User: The target is a two-component system response regulator from a Thermoplasmatota archaeon.

Target sequence: MKKIIAVDDELDLLFTIKKVIEYSNDDYKVTTIDSGKKLFQQLKKETPDLILLDIMMPVENGWEIHKKIKSTPEWSRIPIIFISSVVDDTSKRTAREMGDDYLEKPFTFDDLNTKIKNVLNKIK

Starting nanobody, numbered sequentially: QVQLAESGGGLVQPGGSLRLSCSASGGNFNTVFTGWYRQAPGKQRELVASIVDGGRIKTNYADSVKGRFTISRDNVEKRVYLEMNNLKPEDTAVYYCNAAYLSTLYWGQGTQVTVSS

In silico complex, binder last:
């Protein structure tokens, strides 16, 4: 069972993403989370195999969340895939320099599932 | 640009049936995910049913509609249906479909379902 957390403030999109990812592989379990606060509460309970992280959330942006995760030794090795509808070259460079990945909107769900599979296969 | 349209709403007596249809124009409606949602006056929009179809079909239903509603897809007509049976006054709402295409959710304008009091 591979445990995936998807973080986005758009609840209907989160639900859609969960259903599509779990459809692609029965061994995937997606937990949907709509804020940084709830994410950190979940991370204290259980470490996921992967985090999908929307950069643009209204209260706490994804870069701030990323910094907290990477600065916490218990969480610093969790792979992160950034999802963004707004492309910022500085943000893309920062993600690559930290060894994480990104997925720029618009994307197909095949692209999403391929990216997830590639990341999860690397940590086997 | 993808545009979704719902049809099949109307006024029905308790215990009656309606069949809602969701179709799309302006793009390829061959999407993996389609959902039906509803919103009653003064309430938050809630999921009713969803279907994921990449050749193999998986469906999901809200507890309040299990056994009464059926979501299905017609790949020839490129339509998604919501068959609603044994309707109750609590089912009165505007019903919306959505679909995901290229990581974007598209929504219809909604169709009113009224179960008479």
């Amino acid at each position: 069972m591979k445990k995936i957390i998807a973080v986005d403030d758009e609840l209907d999109l989160l639900f859609t993403i969960k259903k599509v990812i779990e459809y692609s592989n029965d061994d995937y379990k997606v937990t949907t989370i709509d804020s940084g606060k709830k994410l950190f509460q979940q991370l204290k309970k259980e470490t996921p195999d992967l985090i999908l992280l929307d950069i643009m959330m209204p209260v706490e942006n994804g870069w701030e969340i990323h910094k907290k995760i990477k600065s916490t030794p218990e969480w610093s090795r969790i792979p992160i895939i950034f999802i963004s509808s707004v492309v910022d070259d500085t943000s893309k460079r920062t993600a690559r320099e930290m060894g994480d990945d990104y997925l720029e909107k618009p994307f197909t769900f095949d692209d999403l599932n391929t990216k997830i599979k590639n990341v999860l296969n690397k940590i086997k | 640009q993808v545009q979704l349209a719902e049809s099949g709403g109307g006024l029905v007596q308790p215990g009656g049936s309606l069949r809602l249809s969701c179709s799309a124009s302006g793009g390829n409606f061959n999407t993996v995910f389609t959902g039906w949602y509803r919103q009653a006056p003064g309430k938050q929009r809630e999921l009713v049913a969803s279907i994921v179809d990449g050749g193999r079909i998986k469906t999901n239903y809200a507890d309040s509609v299990k056994g009464r509603f059926t979501i299905s897809r017609d790949n020839v007509e490129k339509r998604v249906y919501l068959e609603m049976n044994n309707l109750k006054p609590e089912d009165t709402a505007v019903y919306y479909c959505n679909a995901a295409y290229l990581s974007t959710l598209y929504w219809g304008q909604g169709t009113q379902v009224t179960v008479s009091s």

Model: All structures and binding effects discussed here are computed, not measured.

User: What do the nanobody substitutions D53->G and L102->G do together?

Model: D53 in CDR2 grazes target Y23, and L102 in CDR3 brushes the target loop at P106, F107 and T108. The pair is predicted to stabilize the complex, and this mutant becomes the incumbent, the design to beat. Both glycines make only marginal contact, and binder G54 loses its backbone hydrogen bond to target Y23. Glycine may let the loops settle more comfortably, but this comparison cannot apportion credit.

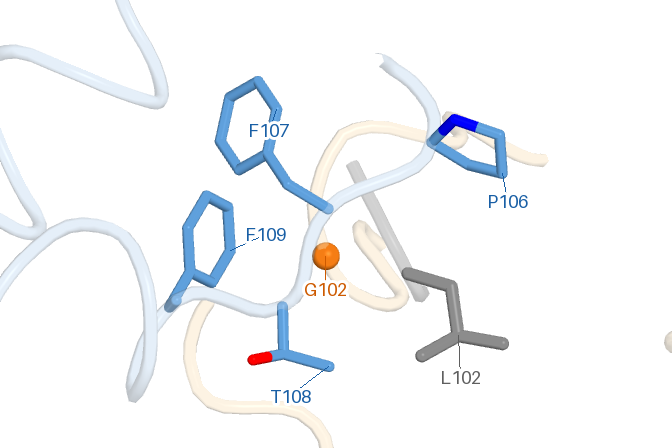
L102->G beside target P106, F107, T108 and F109, with the old side chain gray, the new orange and target residues blue. In every panel, a dashed line is a polar contact in that particular model; only those that persist from model to model count as bonds in the text.

User: What about F33->Y with K58->R?

Model: F33 in CDR1 rests on the target helix at F15, T16 and K19. K58 lies against target Y23 and forms a salt bridge with target D26. Strong destabilization is predicted, so neither substitution is kept. No reliable pose emerges to show which is responsible.

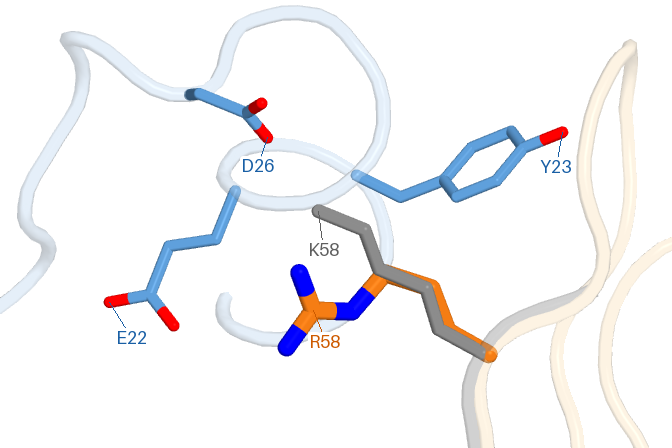
K58->R laid onto the incumbent's pose, with target E22, Y23 and D26.

User: And N28->T?

Model: N28 in CDR1 has no lasting contact with the target. Predicted stability is essentially unchanged, and the incumbent stays. Threonine also finds no partner, which probably explains the indifference, although binder S50 picks up contact with target F15.

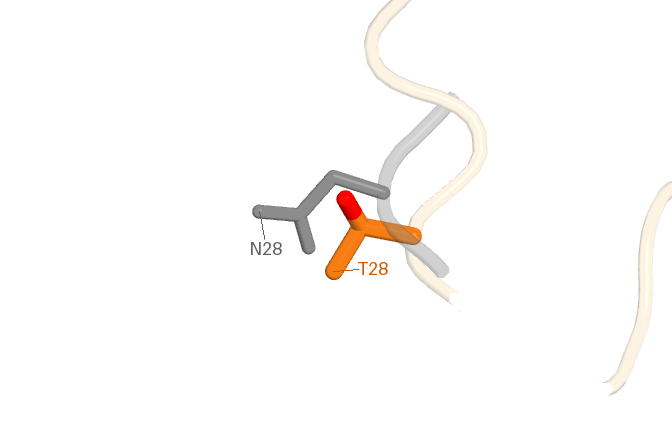
N28->T, with no target residue close enough to draw.

User: How does G54->F fare?

Model: G54 in CDR2 only skims target Y23. This mutant is predicted to stabilize the complex and takes over as incumbent. The phenylalanine itself hardly touches that tyrosine, but binder R56 gains a hydrogen bond to its backbone, and binder S50 meets target F15. The benefit may be indirect, with a less flexible residue steadying CDR2.

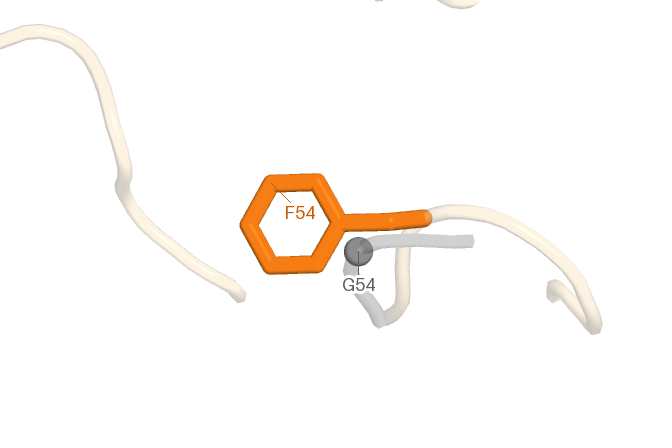
G54->F, with no target residue within drawing range.

User: What happens with S103->V?

Model: S103 in CDR3 sits against target F107, making a backbone-to-backbone hydrogen bond and another from its hydroxyl to that residue's backbone. Valine is predicted to destabilize the complex greatly and is dropped. It touches target L13, I17, K105 and F107, but the hydrogen bonds vanish. Added nonpolar contact apparently cannot replace them.

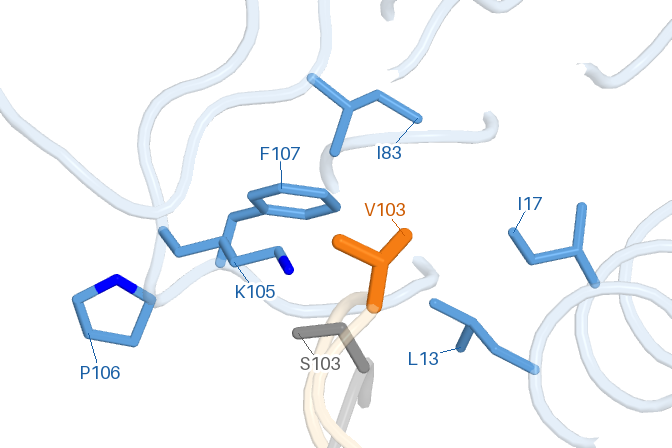
S103->V among target L13, I17, I83, K105, P106 and F107.

User: And V52->L together with I57->V?

Model: In CDR2, V52 nestles against target K19 and Y23, while I57 grazes the latter. The prediction is a large destabilization, leaving the incumbent in place. L52 adds target V20, and V57 has no steady contact. Binder S50, N60 and L105 lose hold of target F15, K19 and T16, respectively. Leucine may push the helix away, though its effect is not isolated.

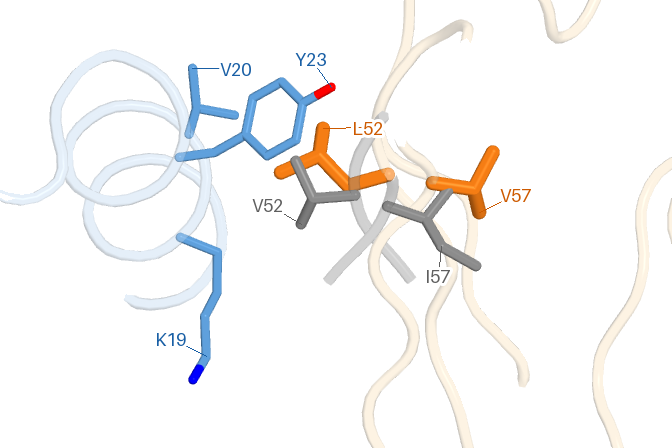
V52->L and I57->V with target K19, V20 and Y23.

User: What comes of A100->D plus G102->W?

Model: A100 in CDR3 leans on target F109, and G102 lightly touches target F107, T108 and F109. Together the substitutions are predicted to destabilize the complex severely, and both are discarded. There is no trustworthy pose. A charge beside an aromatic ring or tryptophan's bulk could each be costly.

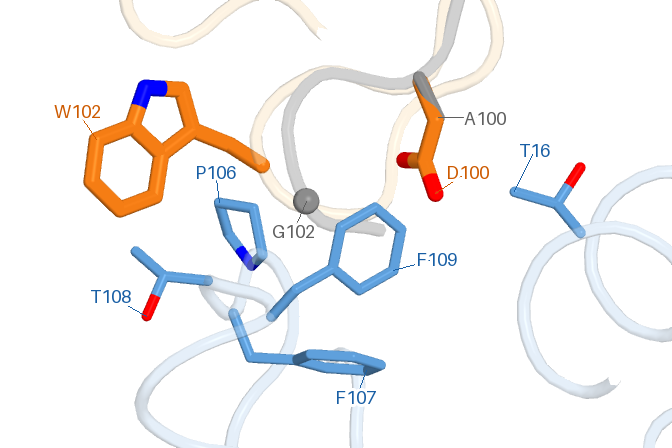
A100->D and G102->W laid onto the incumbent's pose, with target T16, P106, F107, T108 and F109.

User: Suppose F33->Y comes with S103->G?

Model: F33 covers target F15, T16 and K19, while S103 hydrogen-bonds to target F107. This mutant is predicted to destabilize the complex sharply and is set aside. Its binding geometry is uncertain. Adding a hydroxyl against the helix, removing one beside the loop, or both may be to blame.

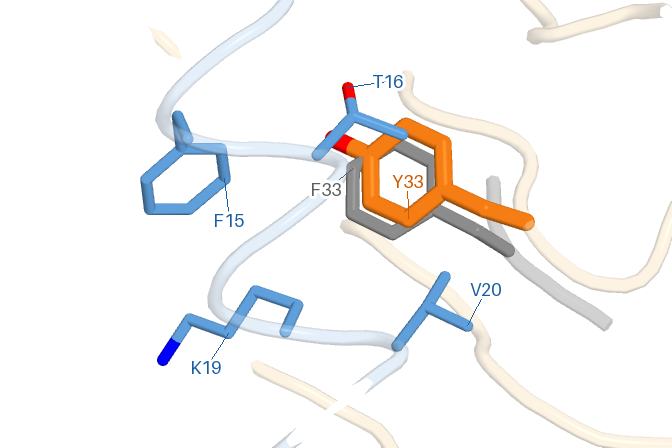
F33->Y with target F15, T16, K19 and V20.

User: What does V52->F do alone?

Model: V52 contacts target K19 and Y23. Major destabilization is predicted, so valine stays. The ring meets target V20, Y23 and F109, leaving target K19. Binder F33 and F54 gain interactions, but V32 loses target F109, S50 loses target F15, and K58 loses its salt bridge. The extra bulk seems to force a poorer overall fit.

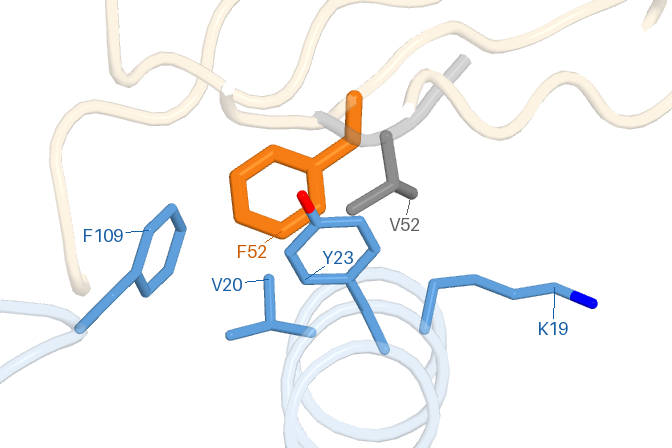
V52->F with target K19, V20, Y23 and F109.

User: And restoring leucine with G102->L?

Model: G102 skims target F107, T108 and F109. The reversal is predicted to destabilize the complex, so glycine is retained. Leucine again just brushes target P106, F107 and T108. These faint contacts explain little, but the isolated change suggests that G102 contributed to the earlier gain, perhaps through backbone freedom.

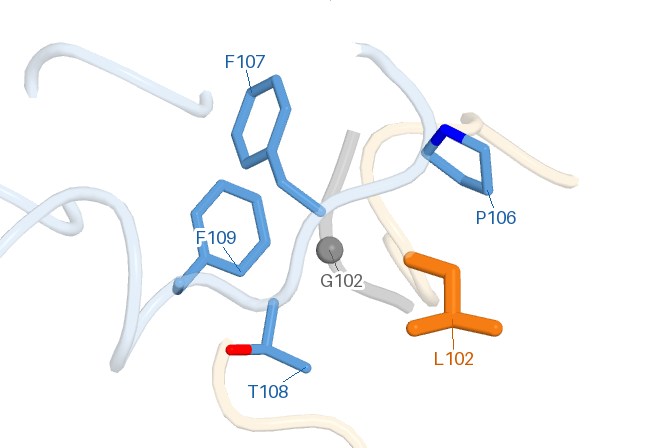
G102->L beside target P106, F107, T108 and F109.

User: How about F54->L?

Model: F54 scarcely reaches target Y23. The substitution is predicted to leave stability about the same, and the incumbent keeps F54. Leucine's contact is equally faint, suggesting that replacing glycine here matters more than having an aromatic ring.

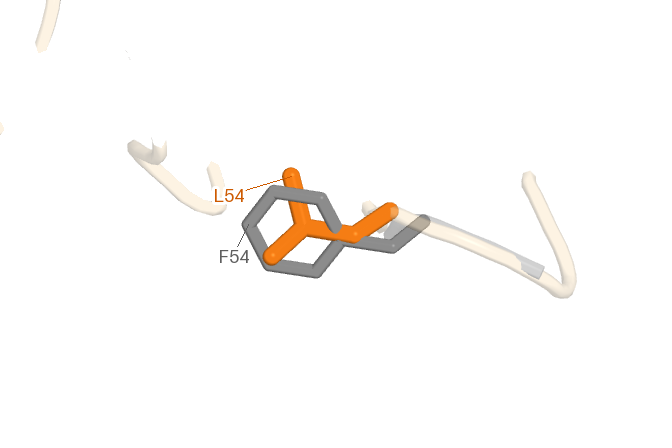
F54->L, with no target residue near enough to show.

User: What follows from R56->N with S103->I?

Model: R56 in CDR2 lies along target Y23, hydrogen-bonding through both backbone and side chain, much as S103 does with target F107. The pair is predicted to destabilize the complex heavily and is not adopted. N56 keeps only its backbone bond. I103 touches target I83, K105, F107 and F109 without hydrogen bonding. Losses at either site could account for the result.

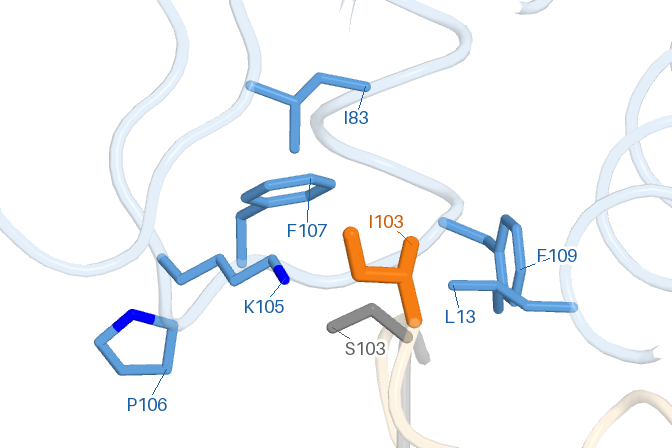
S103->I among target L13, I83, K105, P106, F107 and F109.

User: And S103->R?

Model: Serine's small hydroxyl bonds to the backbone of target F107. With arginine, a large destabilization is predicted, and the incumbent stands. No dependable pose is found, but a long, charged side chain plausibly cannot fit so close to the loop.

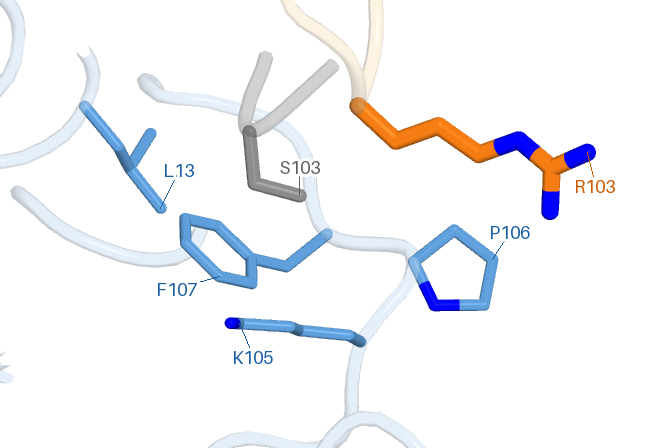
S103->R with target L13, K105, P106 and F107.

User: What about S103->N?

Model: S103 holds target F107 through both backbone and side chain. Asparagine is predicted to destabilize the complex, though less than valine or arginine, and serine remains. It touches target K105 and F107 and keeps a side-chain hydrogen bond to the latter's backbone, while the backbone-to-backbone bond disappears. Preserving part of the bonding probably softens the loss.

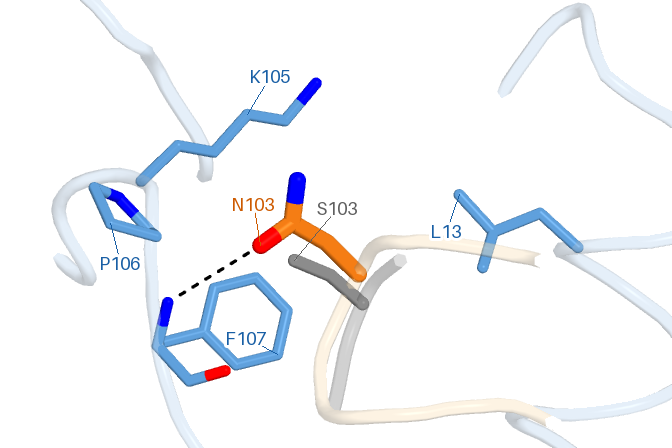
S103->N with target L13, K105, P106 and F107.

User: How does A100->I turn out?

Model: A100 sets its methyl group against target F109. Isoleucine is predicted to destabilize the complex greatly and is rejected. The mutant cannot be placed with confidence. Since both residues are nonpolar, size or branching is the likely problem.

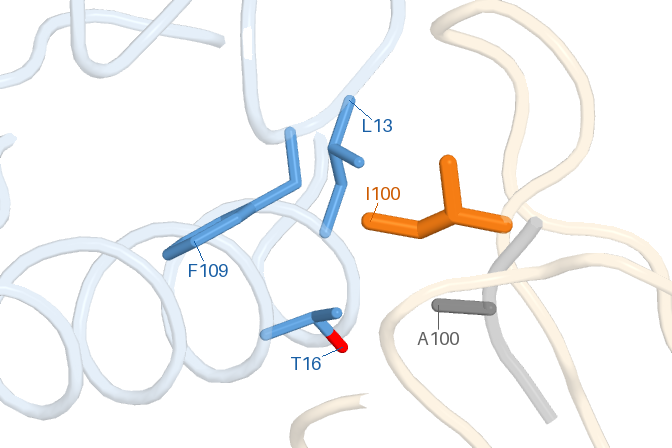
A100->I with target L13, T16 and F109.

User: And V52->L combined with A100->V?

Model: V52 abuts target K19 and Y23, and A100 abuts target F109. Predictions show strong destabilization, so neither substitution carries forward. No convincing pose results. Crowding would fit the other enlargements at these positions, but the two effects cannot be separated.

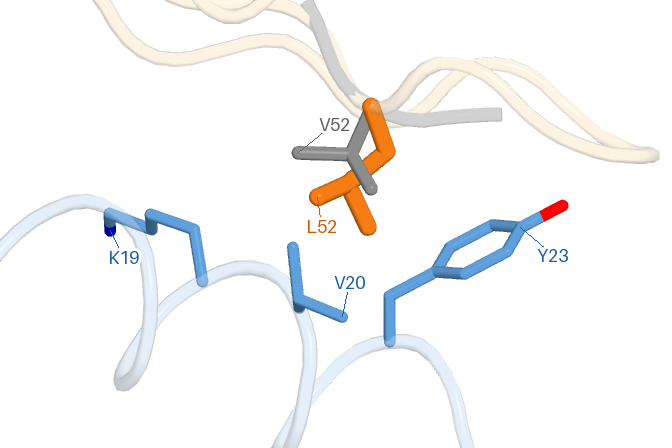
V52->L laid onto the incumbent's pose, with target K19, V20 and Y23.

User: Which design is best overall?

Model: The incumbent carrying D53->G, G54->F and L102->G. Together these are predicted to stabilize the complex greatly relative to the start, with moderate confidence in the modelled interface.

Final sequence: QVQLAESGGGLVQPGGSLRLSCSASGGNFNTVFTGWYRQAPGKQRELVASIVGFGRIKTNYADSVKGRFTISRDNVEKRVYLEMNNLKPEDTAVYYCNAAYGSTLYWGQGTQVTVSS

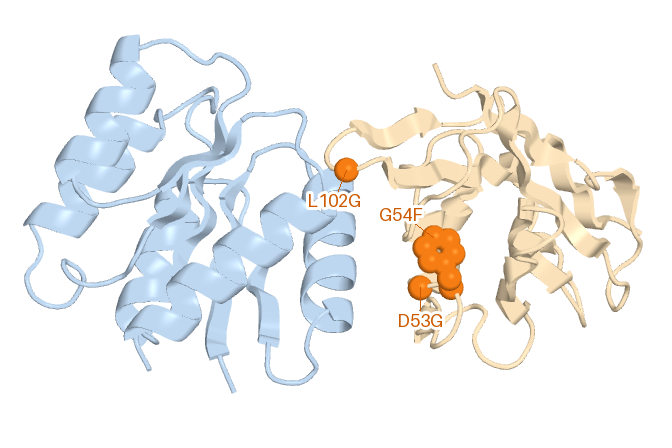
The whole final complex, with the target pale blue, the binder pale orange and side chains that differ from the start as orange spheres.

User: What does this target want from a binder?

Model: The predictions favor a close, largely nonpolar fit along the target helix from D12 to Y23, supplied by binder F33, L47, V52, L105 and W107. Polar interactions flank it: binder R45 and K58 form salt bridges with target D12 and D26, and binder R56 hydrogen-bonds to target Y23. Most of these roles rest on modelled contacts rather than isolated substitutions.

Around target F107 and F109, the predictions favor small binder residues: alanine at 100, glycine at 102 and hydrogen-bonding serine at 103. Binder position 54 accepts phenylalanine or leucine. They disfavor enlarging binder V52 or A100, or trading the hydrogen bonds of S103 for more hydrophobic contact.